# Shaping a nanobody against an archaeal HTH hxlR-type protein

Our target is the HTH hxlR-type domain-containing protein from Theionarchaea archaeon DG-70.

Here is its sequence: MIGNEGEKDGMTGKRNKNFLKLLGSKGTADILLYLEEHGATQHKEFDLPISRFTLDERLRQLLKFGLITHRLTRENVKKEWYEITDAGRKTVKHLKRLIEISAPTKAGREDE

And here is our starting nanobody, numbered sequentially along the chain: QVQLQESGGGLVQAGGSLRLTCALSERNPRIKVYGWFRQPPGKEREFVASLITSFEITHYTDSVKGRFTISRDNAENTLYLQMNSLKTEDTAVYYCAASRWVLAVDASDFAYWGQGTQVTVSS

Here is the predicted structure of the unmutated complex.
């Protein structure tokens, strides 16, 4: 019990900061939207304007936070694919709302 | 490769209106953001307006809010910029742009550009 709660609190704060950094990172929203539109997607099928290195890094981070899942079968033909989770879909929904808040549609209200 | 073509520029008196049109050479569902940028005489290109297609969210630079409206025709793959209550400081070459990045904001986030159309607002 000694010291573990302090470490968990510090790691929870770092986890939250890292999650927010991921949401703002290049490619994150694009990957989530891609999976929402196309469903199960193999690694090679992502049609996004990002490098393979960036794609791999974002997929790793999205998996870590549970916004996507990765399936692999090893029967007679290897198949792998990514899918968006319920948490990933909720994240996209909230991300849209956050972007709307920053948008100037009705913030400068036309009272006329 | 997506090609963009602006039209509708010209000379207009202050207080007047113009509608700019940007035609894409083909329908491209991979475009996530359309944008308008402008380059005033002797100045760097600056952001004017954007439309995030999947969210239907628009964003405007402060100097044009309430006067300019970005929109698109879903069927014709065409982007518009309606410019009302024009001021002399709106004089610039206007460019339409497109991005495959859903969070594109700065000019560097846009990979597809038109050649520009001149808008001149006289007092």
């Amino acid at each position: 019990m000694i010291g573990n709660e302090g470490e968990k609190d510090g790691m929870t704060g770092k986890r939250n900061k890292n999650f927010l950094k991921l949401l703002g990172s290049k490619g994150t929203a694009d990957i989530l939207l891609y999976l929402e539109e196309h469903g199960a997607t193999q690694h090679k099928e992502f049609d996004l304007p990002i490098s393979r290195f960036t794609l791999d890094e974002r997929l790793r981070q999205l998996l870590k936070f549970g916004l996507i899942t990765h399936r692999l079968t090893r029967e007679n033909v290897k198949k792998e694919w990514y899918e968006i989770t319920d948490a990933g879909r909720k994240t996209v929904k909230h991300l849209k709302r956050l972007i709307e808040i920053s948008a100037p549609t009705k913030a400068g209200r036309e009272d006329e | 490769q997506v090609q963009l073509q602006e039209s509708g520029g010209g000379l207009v008196q202050a207080g007047g209106s113009l509608r700019l049109t940007c035609a894409l050479s083909e329908r491209n569902p991979r475009i996530k953001v359309y944008g308008w940028f402008r380059q005033p005489p002797g100045k760097e290109r600056e952001f004017v307006a954007s439309l995030i297609t999947s969210f239907e969210i628009t964003h405007y630079t402060d100097s044009v809010k309430g006067r300019f409206t970005i929109s698109r025709d879903n069927a014709e793959n065409t982007l518009y910029l309606q410019m009302n209550s024009l001021k002399t400081e709106d004089t610039a070459v206007y460019y339409c742009a497109a991005s495959r990045w859903v969070l594109a904001v700065d000019a560097s986030d846009f990979a597809y550009w038109g050649q520009g159309t001149q808008v001149t607002v006289s007092s």

Nothing here is measured at the bench: every structure and every effect on binding is a model's prediction.

## 1. p.Phe55Trp

Applied to the starting nanobody, p.Phe55Trp is predicted to favor binding strongly. We are in the binder's CDR2, where phenylalanine rests against the target's helical residues Leu33, Lys96 and Ile99. Tryptophan keeps those same partners, so the likely explanation is that its larger ring covers this surface more fully. Elsewhere, binder Arg100 gives up its packing against target Asp47. We keep the replacement, and this candidate becomes the parent sequence, meaning the best design so far.

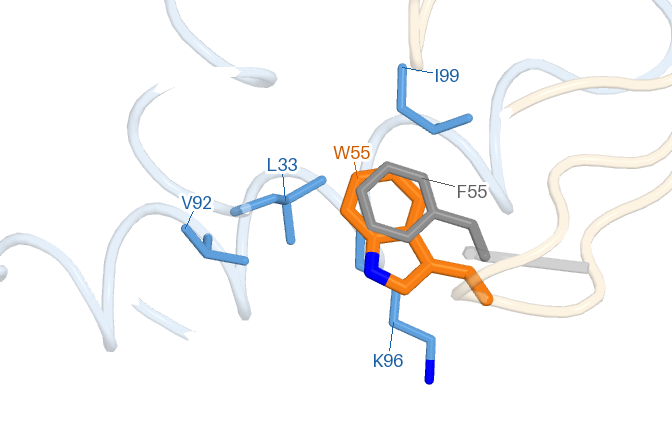
Here is p.Phe55Trp beside target Leu33, Val92, Lys96 and Ile99, with the old side chain in gray, the new one in orange and target residues in blue. These views use one predicted model apiece and draw its polar contacts as dashes; the description keeps to bonds found in a majority of the models.

## 2. p.Lys32Arg + p.Ser54Lys

Were the binder to take on p.Lys32Arg + p.Ser54Lys, the predicted result would be an improvement in binding. In CDR1, Arg32 preserves lysine's salt bridge to target Glu37 and adds packing against target Leu33. In CDR2, Ser54 only grazes that leucine, whereas Lys54 lies against it and also pairs with Glu37.

Long, positive side chains seem to suit a place where an acid sits beside a hydrophobic residue, though we cannot divide the credit between them. Binder Leu103 loses contact with target Ala29. Both replacements go forward.

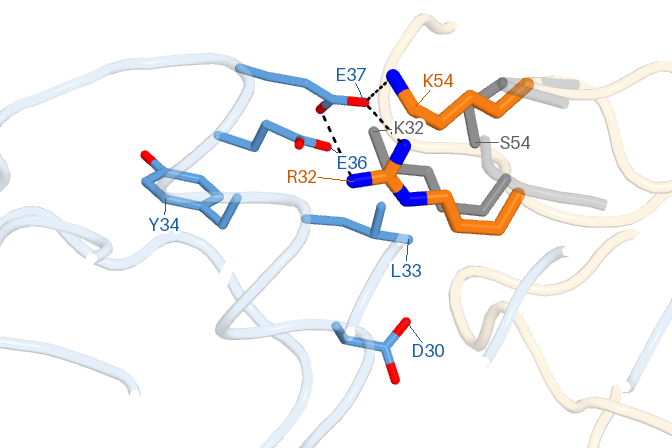
We see p.Lys32Arg + p.Ser54Lys with target Asp30, Leu33, Tyr34, Glu36 and Glu37.

## 3. p.Ile57Tyr + p.Arg100Ile + p.Leu103Arg

For p.Ile57Tyr + p.Arg100Ile + p.Leu103Arg, modelled binding strength seems far lower than for the parent sequence. The candidate cannot be placed reliably on the target, so we have only the old contacts to go on. Binder Ile57 and Leu103 both lean on target Ile99, and binder Arg100 forms a salt bridge with target Asp47. Removing a paired charge while putting a new one beside a hydrophobic surface could well be costly, but any of the three replacements may contribute. We keep none.

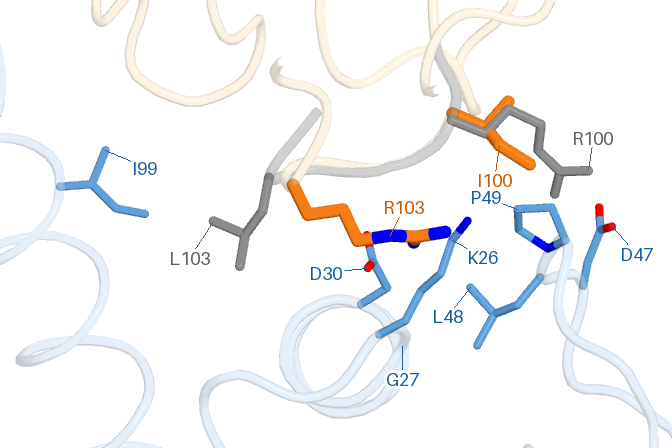
Laid onto the earlier pose, p.Arg100Ile + p.Leu103Arg appear near target Asp30, Asp47, Pro49 and Ile99.

## 4. p.Thr58Ile

For the p.Thr58Ile candidate, the computed strength of binding persists at about the same level. This CDR2 threonine only brushes Ala103 and Pro104 in a target loop, and isoleucine brushes just the alanine. With so little contact, a more hydrophobic side chain apparently has little to offer. The parent sequence stays.

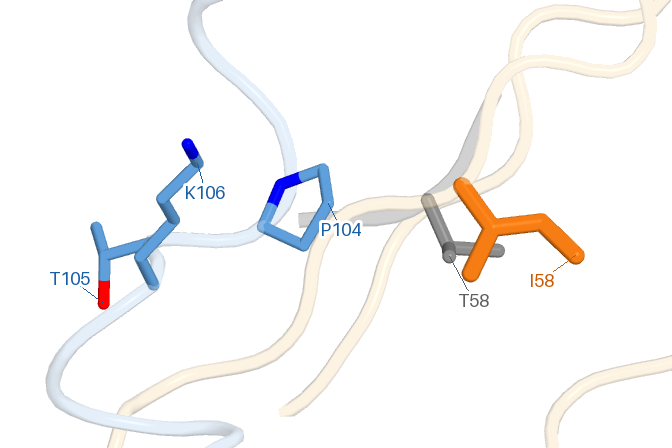
This view shows p.Thr58Ile beside target Pro104, Thr105 and Lys106.

## 5. p.Arg32Tyr + p.Thr58Ala + p.Trp101Ser

Once we consider p.Arg32Tyr + p.Thr58Ala + p.Trp101Ser, binding is expected to decrease sharply relative to the parent sequence. Binder Tyr32 offers target Glu37 a hydrogen bond in place of a salt bridge, and no longer rests on target Leu33. In CDR3, Trp101 lies against target Lys26, Pro49 and Ile50, and serine exchanges all that for a hydrogen bond to target Asp30. Binder position 58 remains at the fringe.

The lost charge pair is a plausible cause, but this candidate does not isolate it. We set all three replacements aside.

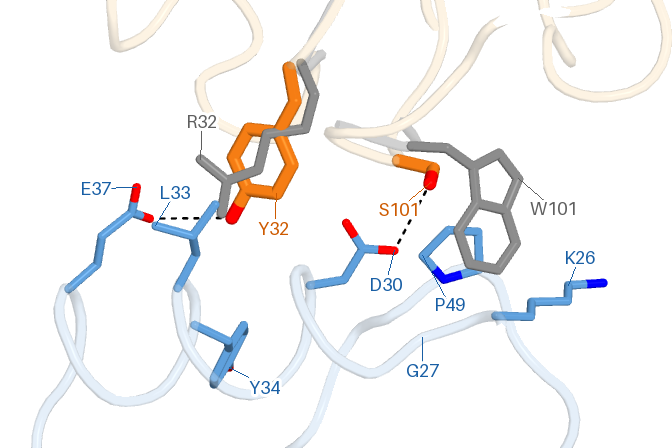
Here are p.Arg32Tyr + p.Trp101Ser among target Lys26, Asp30, Leu33, Glu37 and Pro49.

## 6. p.Ile52Val

Applied to the parent sequence, p.Ile52Val is predicted to be roughly binding-neutral. Isoleucine at this CDR2 position makes only glancing contact with target Ile99, and so does valine, which is one carbon smaller. That carbon presumably does little at the interface. We stay with isoleucine.

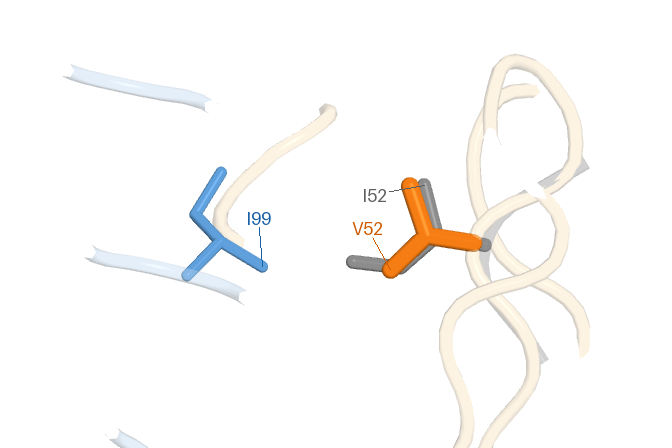
We see p.Ile52Val next to target Ile99.

## 7. p.Lys54Ala + p.Thr58Ala + p.Ala107Glu

Were the binder to take on p.Lys54Ala + p.Thr58Ala + p.Ala107Glu, we would expect a loss of binding. Binder Ala54 still meets target Leu33, but it cannot form lysine's salt bridge to target Glu37. Binder Ala58 hardly reaches the target, and position 107 in CDR3 has no lasting contact before or after. The missing salt bridge is therefore our likeliest explanation, although the other replacements are not ruled out. The parent sequence stands.

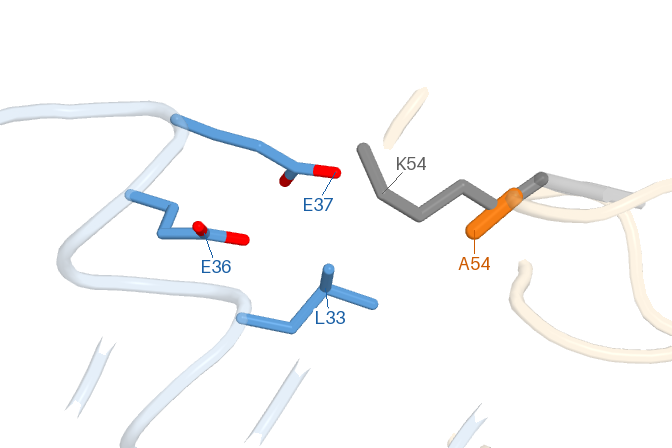
This is p.Lys54Ala with target Leu33, Glu36 and Glu37.

## 8. p.Ile57Leu

For p.Ile57Leu, predicted binding strength seems lower than for the parent sequence. Notice that these side chains have the same atoms and differ only in where they branch. Ile57, in CDR2, sits against both Ile99 and Glu100 on a target helix, while leucine retains only Glu100. This suggests that shape matters here as well as hydrophobicity, and we keep isoleucine.

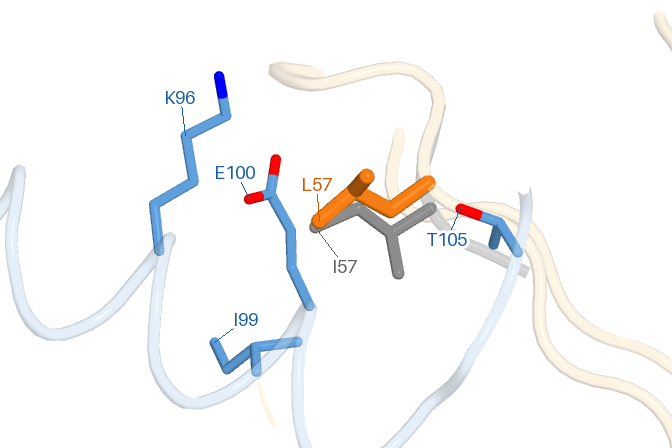
Here p.Ile57Leu is drawn with target Lys96, Ile99, Glu100 and Thr105.

## 9. p.Arg100Gly

For the p.Arg100Gly candidate, the modelled strength of binding shrinks. Arg100, in CDR3, holds a target loop: it forms a salt bridge with Asp47, hydrogen-bonds to that residue's backbone and lies against Pro49. Glycine has no side chain to do this with, and merely skims target Asp30 and Pro49. The lost grip probably explains the decline, perhaps together with a more flexible CDR3. Arginine stays.

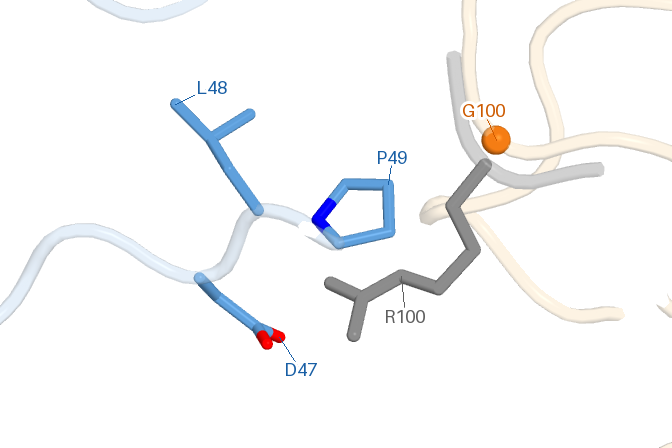
We see p.Arg100Gly beside target Asp47, Leu48 and Pro49.

## 10. p.Leu103Trp

Once we consider p.Leu103Trp, binding is expected to decrease relative to the parent sequence. Leucine at this CDR3 position rests on target Ile99, and tryptophan reaches target Ala29 and Leu95 as well. So the contacts alone do not explain the result. Perhaps the bulky ring fits only with some strain. In any case, touching more of the target need not make a better design, and we retain leucine.

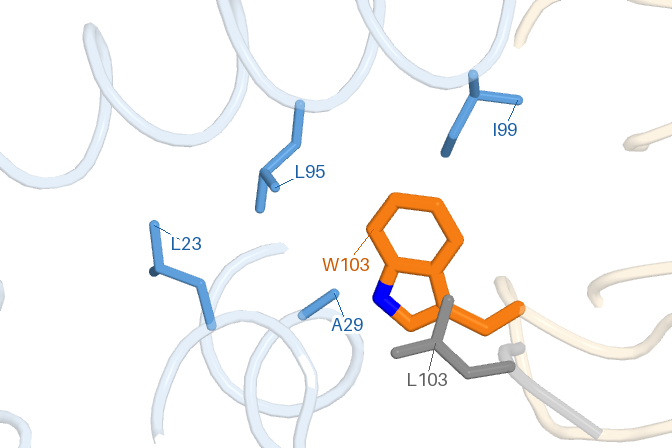
This view shows p.Leu103Trp among target Leu23, Ala29, Leu95 and Ile99.

## 11. p.Arg30Tyr + p.Arg32Leu + p.Leu103Val

Applied to the parent sequence, p.Arg30Tyr + p.Arg32Leu + p.Leu103Val is predicted to disfavor binding heavily. No trustworthy bound arrangement emerges, so let us look at what is taken away. The binder's CDR1 loses Arg30, which pairs with target Asp47, and Arg32, which pairs with target Glu37. Valine also shortens the CDR3 side chain that meets target Ile99. Stripping positive charge from opposite those acids is a reasonable suspect, though the effects cannot be separated. Nothing is carried forward.

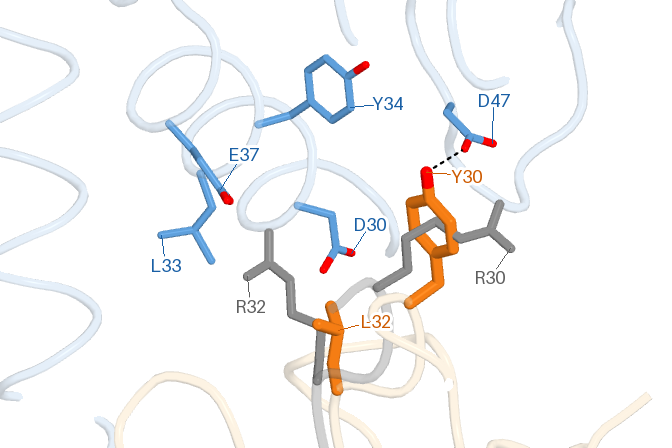
Here are p.Arg30Tyr + p.Arg32Leu with target Asp30, Leu33, Tyr34, Glu37 and Asp47.

## 12. p.Glu56Leu

Were the binder to take on p.Glu56Leu, the computed result would be essentially no change in binding. Its CDR2 neighbors Trp55 and Ile57 both engage the target, yet position 56 makes no consistent contact as either glutamate or leucine. That is presumably why so large a change in chemistry passes unnoticed. We leave the glutamate in place.

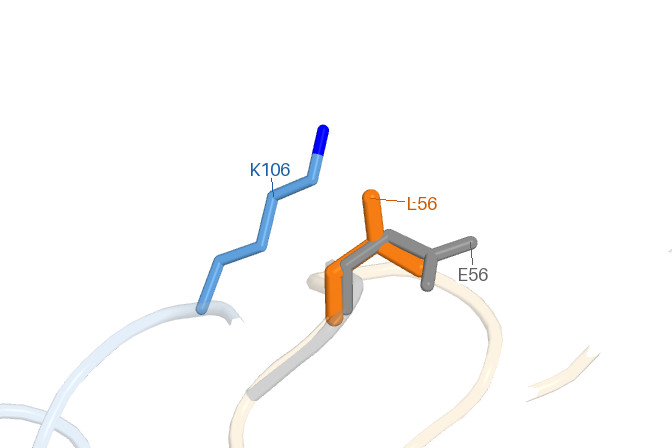
We see p.Glu56Leu together with target Lys106.

## 13. p.Asn28Asp + p.Thr58Ile + p.Trp101Ser

For p.Asn28Asp + p.Thr58Ile + p.Trp101Ser, predicted binding strength seems higher than for the parent sequence. Position 28, in CDR1, has no stable target contact either way, and binder Ile58 just grazes target Ala103 and Pro104. The visible change is in CDR3. Ser101 trades tryptophan's packing against target Lys26, Pro49 and Ile50 for a hydrogen bond to target Asp30, and binder Leu103 regains target Ala29.

Recall that p.Thr58Ile alone makes little difference. Serine is thus an appealing explanation, but we cannot exclude a role for Asp28 or for the combination. The same serine appears in candidate 5, which now points more toward p.Arg32Tyr as the trouble there. All three replacements enter the parent sequence.

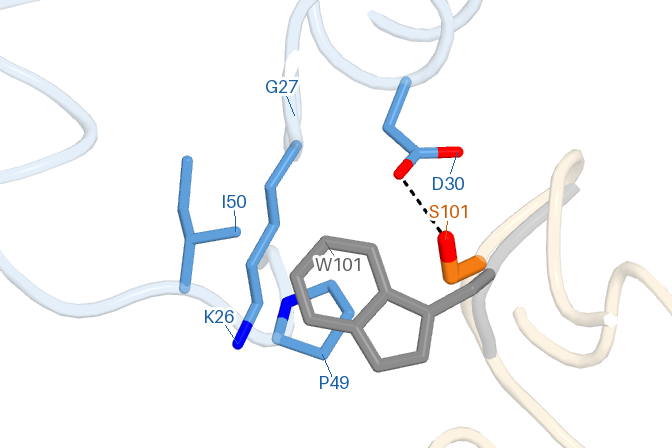
This is p.Trp101Ser with target Lys26, Gly27, Asp30, Pro49 and Ile50.

## 14. p.Arg30Tyr + p.Ser101Thr

For the p.Arg30Tyr + p.Ser101Thr candidate, the computed strength of binding shrinks a great deal. Binder Tyr30 gives up arginine's salt bridge to target Asp47 and settles against target Tyr34 and His38, hydrogen-bonding to the histidine. Binder Thr101 loses serine's hydrogen bond to target Asp30.

The effects also spread to binder Arg100, which loses its hydrogen bond to the backbone of target Asp47 and its packing against Asp47 and Leu48. Tyrosine's new contacts apparently cannot make up for all this, and we take neither replacement.

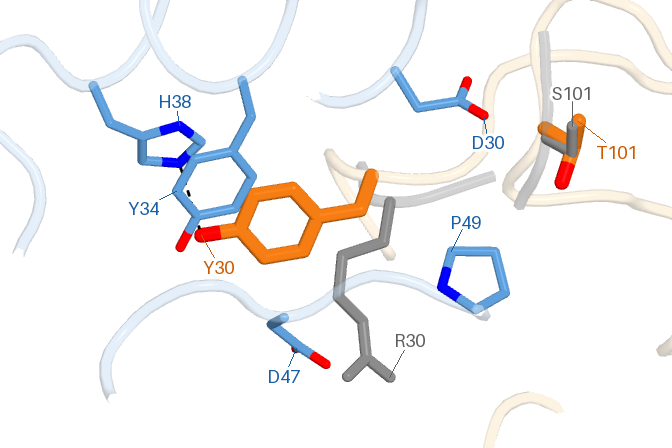
Here p.Arg30Tyr + p.Ser101Thr are drawn with target Asp30, Tyr34, His38, Asp47 and Pro49.

## 15. p.Val102Gly

Once we consider p.Val102Gly, binding is expected to decrease steeply relative to the parent sequence. Val102, in CDR3, nestles against Ala29 and Leu33 on a target helix, while its backbone hydrogen-bonds to target Asp30. With glycine, the model finds no convincing way to seat the binder. We can infer that valine supplies hydrophobic contact and may also steady the backbone for that hydrogen bond. Valine stays.

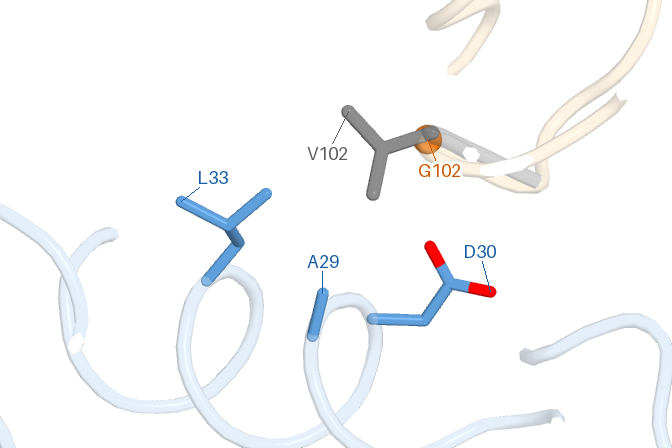
We see p.Val102Gly beside target Ala29, Asp30 and Leu33.

## 16. p.Arg32Lys + p.Ser101Gln

Applied to the parent sequence, p.Arg32Lys + p.Ser101Gln is predicted to disfavor binding. Binder Lys32 comes away from target Leu33 and scarcely reaches target Glu37, and binder Lys54 loses its own salt bridge to that glutamate. Binder Gln101 only skims the surface, without serine's hydrogen bond to target Asp30. Although binder Trp55 gains contact with target Ile99, the polar losses seem to outweigh it. We keep the parent sequence.

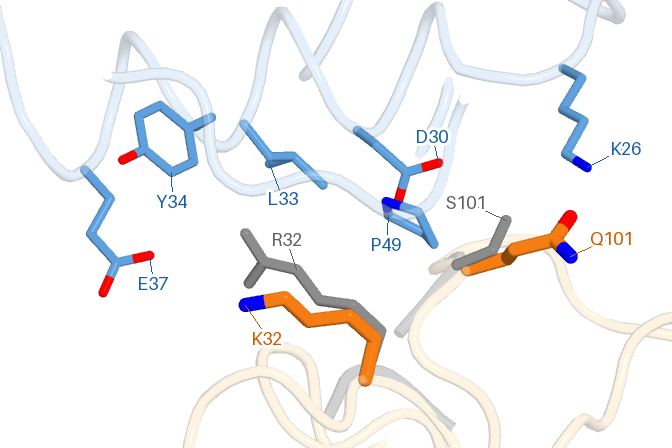
This view shows p.Arg32Lys + p.Ser101Gln with target Lys26, Asp30, Leu33, Glu37 and Pro49.

## 17. p.Arg30Lys

Were the binder to take on p.Arg30Lys, the predicted result would be a loss of binding. Lysine keeps the salt bridge from CDR1 to target Asp47 and even adds packing against it, so the contacts give us no explanation. Arginine's broad, flat charged group may pair better with a carboxylate, but that is conjecture. We retain Arg30.

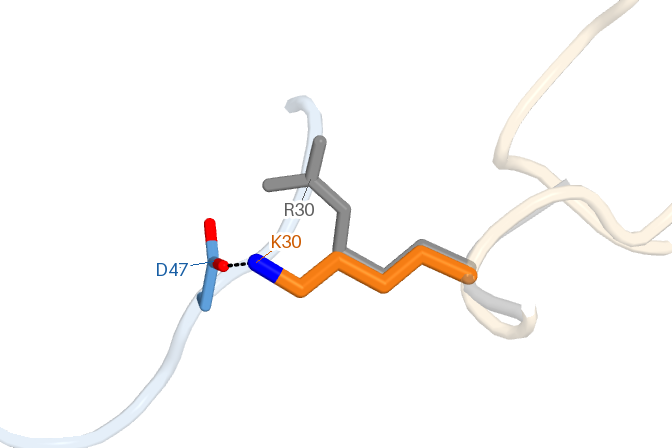
Here is p.Arg30Lys next to target Asp47.

## 18. p.Arg100Glu + p.Ser101Asp

For p.Arg100Glu + p.Ser101Asp, modelled binding strength seems far lower than for the parent sequence. In the parent, binder Arg100 engages target Asp47, Leu48 and Pro49, and binder Ser101 hydrogen-bonds to target Asp30. Each replacement therefore puts an acid where the binder faces an acid. Charge repulsion is the natural reading, although we have no dependable structure of this complex to check it against. Neither replacement is kept.

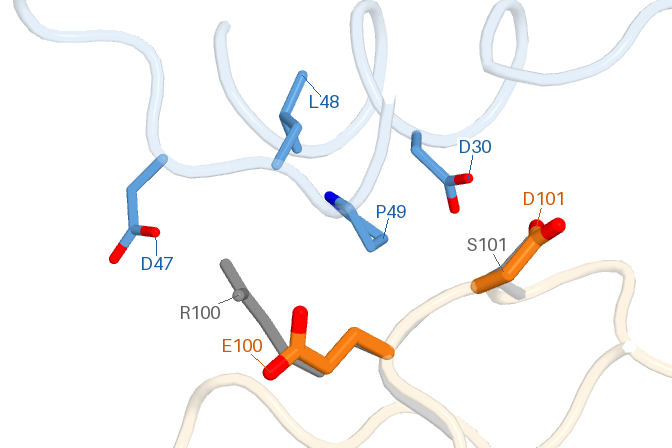
Laid onto the earlier pose, p.Arg100Glu + p.Ser101Asp appear with target Asp30, Asp47, Leu48 and Pro49.

## 19. p.Arg32Lys

For the p.Arg32Lys candidate, the predicted strength of binding shrinks. Here we see this replacement by itself. Binder Lys32 keeps the salt bridge to target Glu37 but loses the packing against target Leu33. Meanwhile, binder Lys54 again loses its salt bridge to Glu37, and binder Arg100 comes off target Leu48. Arginine thus seems to help organize its surroundings as well as supply a charge, and we keep it.

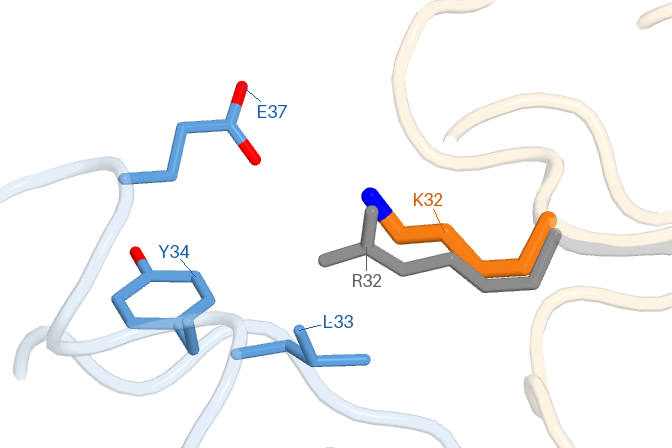
We see p.Arg32Lys with target Leu33, Tyr34 and Glu37.

## What this target wants from a binder

Our best design overall is candidate 13, which differs from the start by p.Asn28Asp + p.Lys32Arg + p.Ser54Lys + p.Phe55Trp + p.Thr58Ile + p.Trp101Ser. It is predicted to bind far better than the starting nanobody, and its interface is modelled with confidence.

Here is its sequence: QVQLQESGGGLVQAGGSLRLTCALSERDPRIRVYGWFRQPPGKEREFVASLITKWEIIHYTDSVKGRFTISRDNAENTLYLQMNSLKTEDTAVYYCAASRSVLAVDASDFAYWGQGTQVTVSS

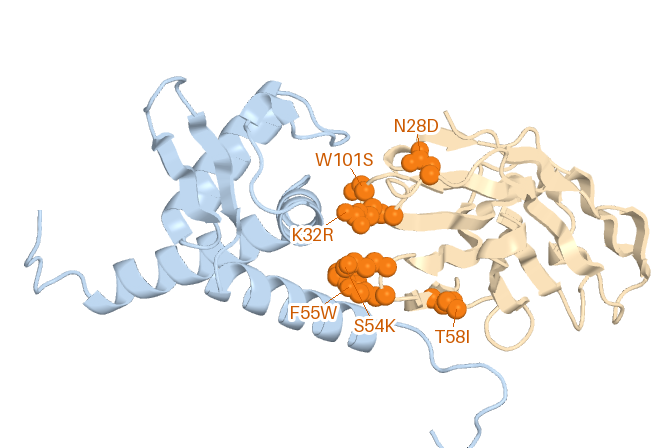
This is the whole final complex, with the target in pale blue, the binder in pale orange and the side chains that differ from the start as orange spheres.

So what do the predictions favor? First, they favor positive side chains opposite the target's acids. Binder Arg30 and Arg100 meet target Asp47, while binder Arg32 and Lys54 meet target Glu37 and lie against target Leu33. At positions 30 and 32, arginine does better than lysine.

Second, they favor hydrophobic side chains of particular shapes against the target's helices. Binder Trp55 covers target Leu33 and Lys96, binder Ile57 meets target Ile99 and Glu100, binder Val102 sits on target Ala29 and Leu33, and binder Leu103 spans target Ala29 and Ile99.

Third, the favored design has a small serine at position 101 that hydrogen-bonds to target Asp30, though this position is only ever changed alongside others. Binder His59 contacts target Ser102 and Ala103, but its contribution is untested. The single replacements at binder positions 52, 56 and 58 matter little.

Finally, the predictions advise against placing acids at binder positions 100 and 101, removing the paired positive charges, putting glycine at 100 or 102, and swapping in leucine at 57 or tryptophan at 103.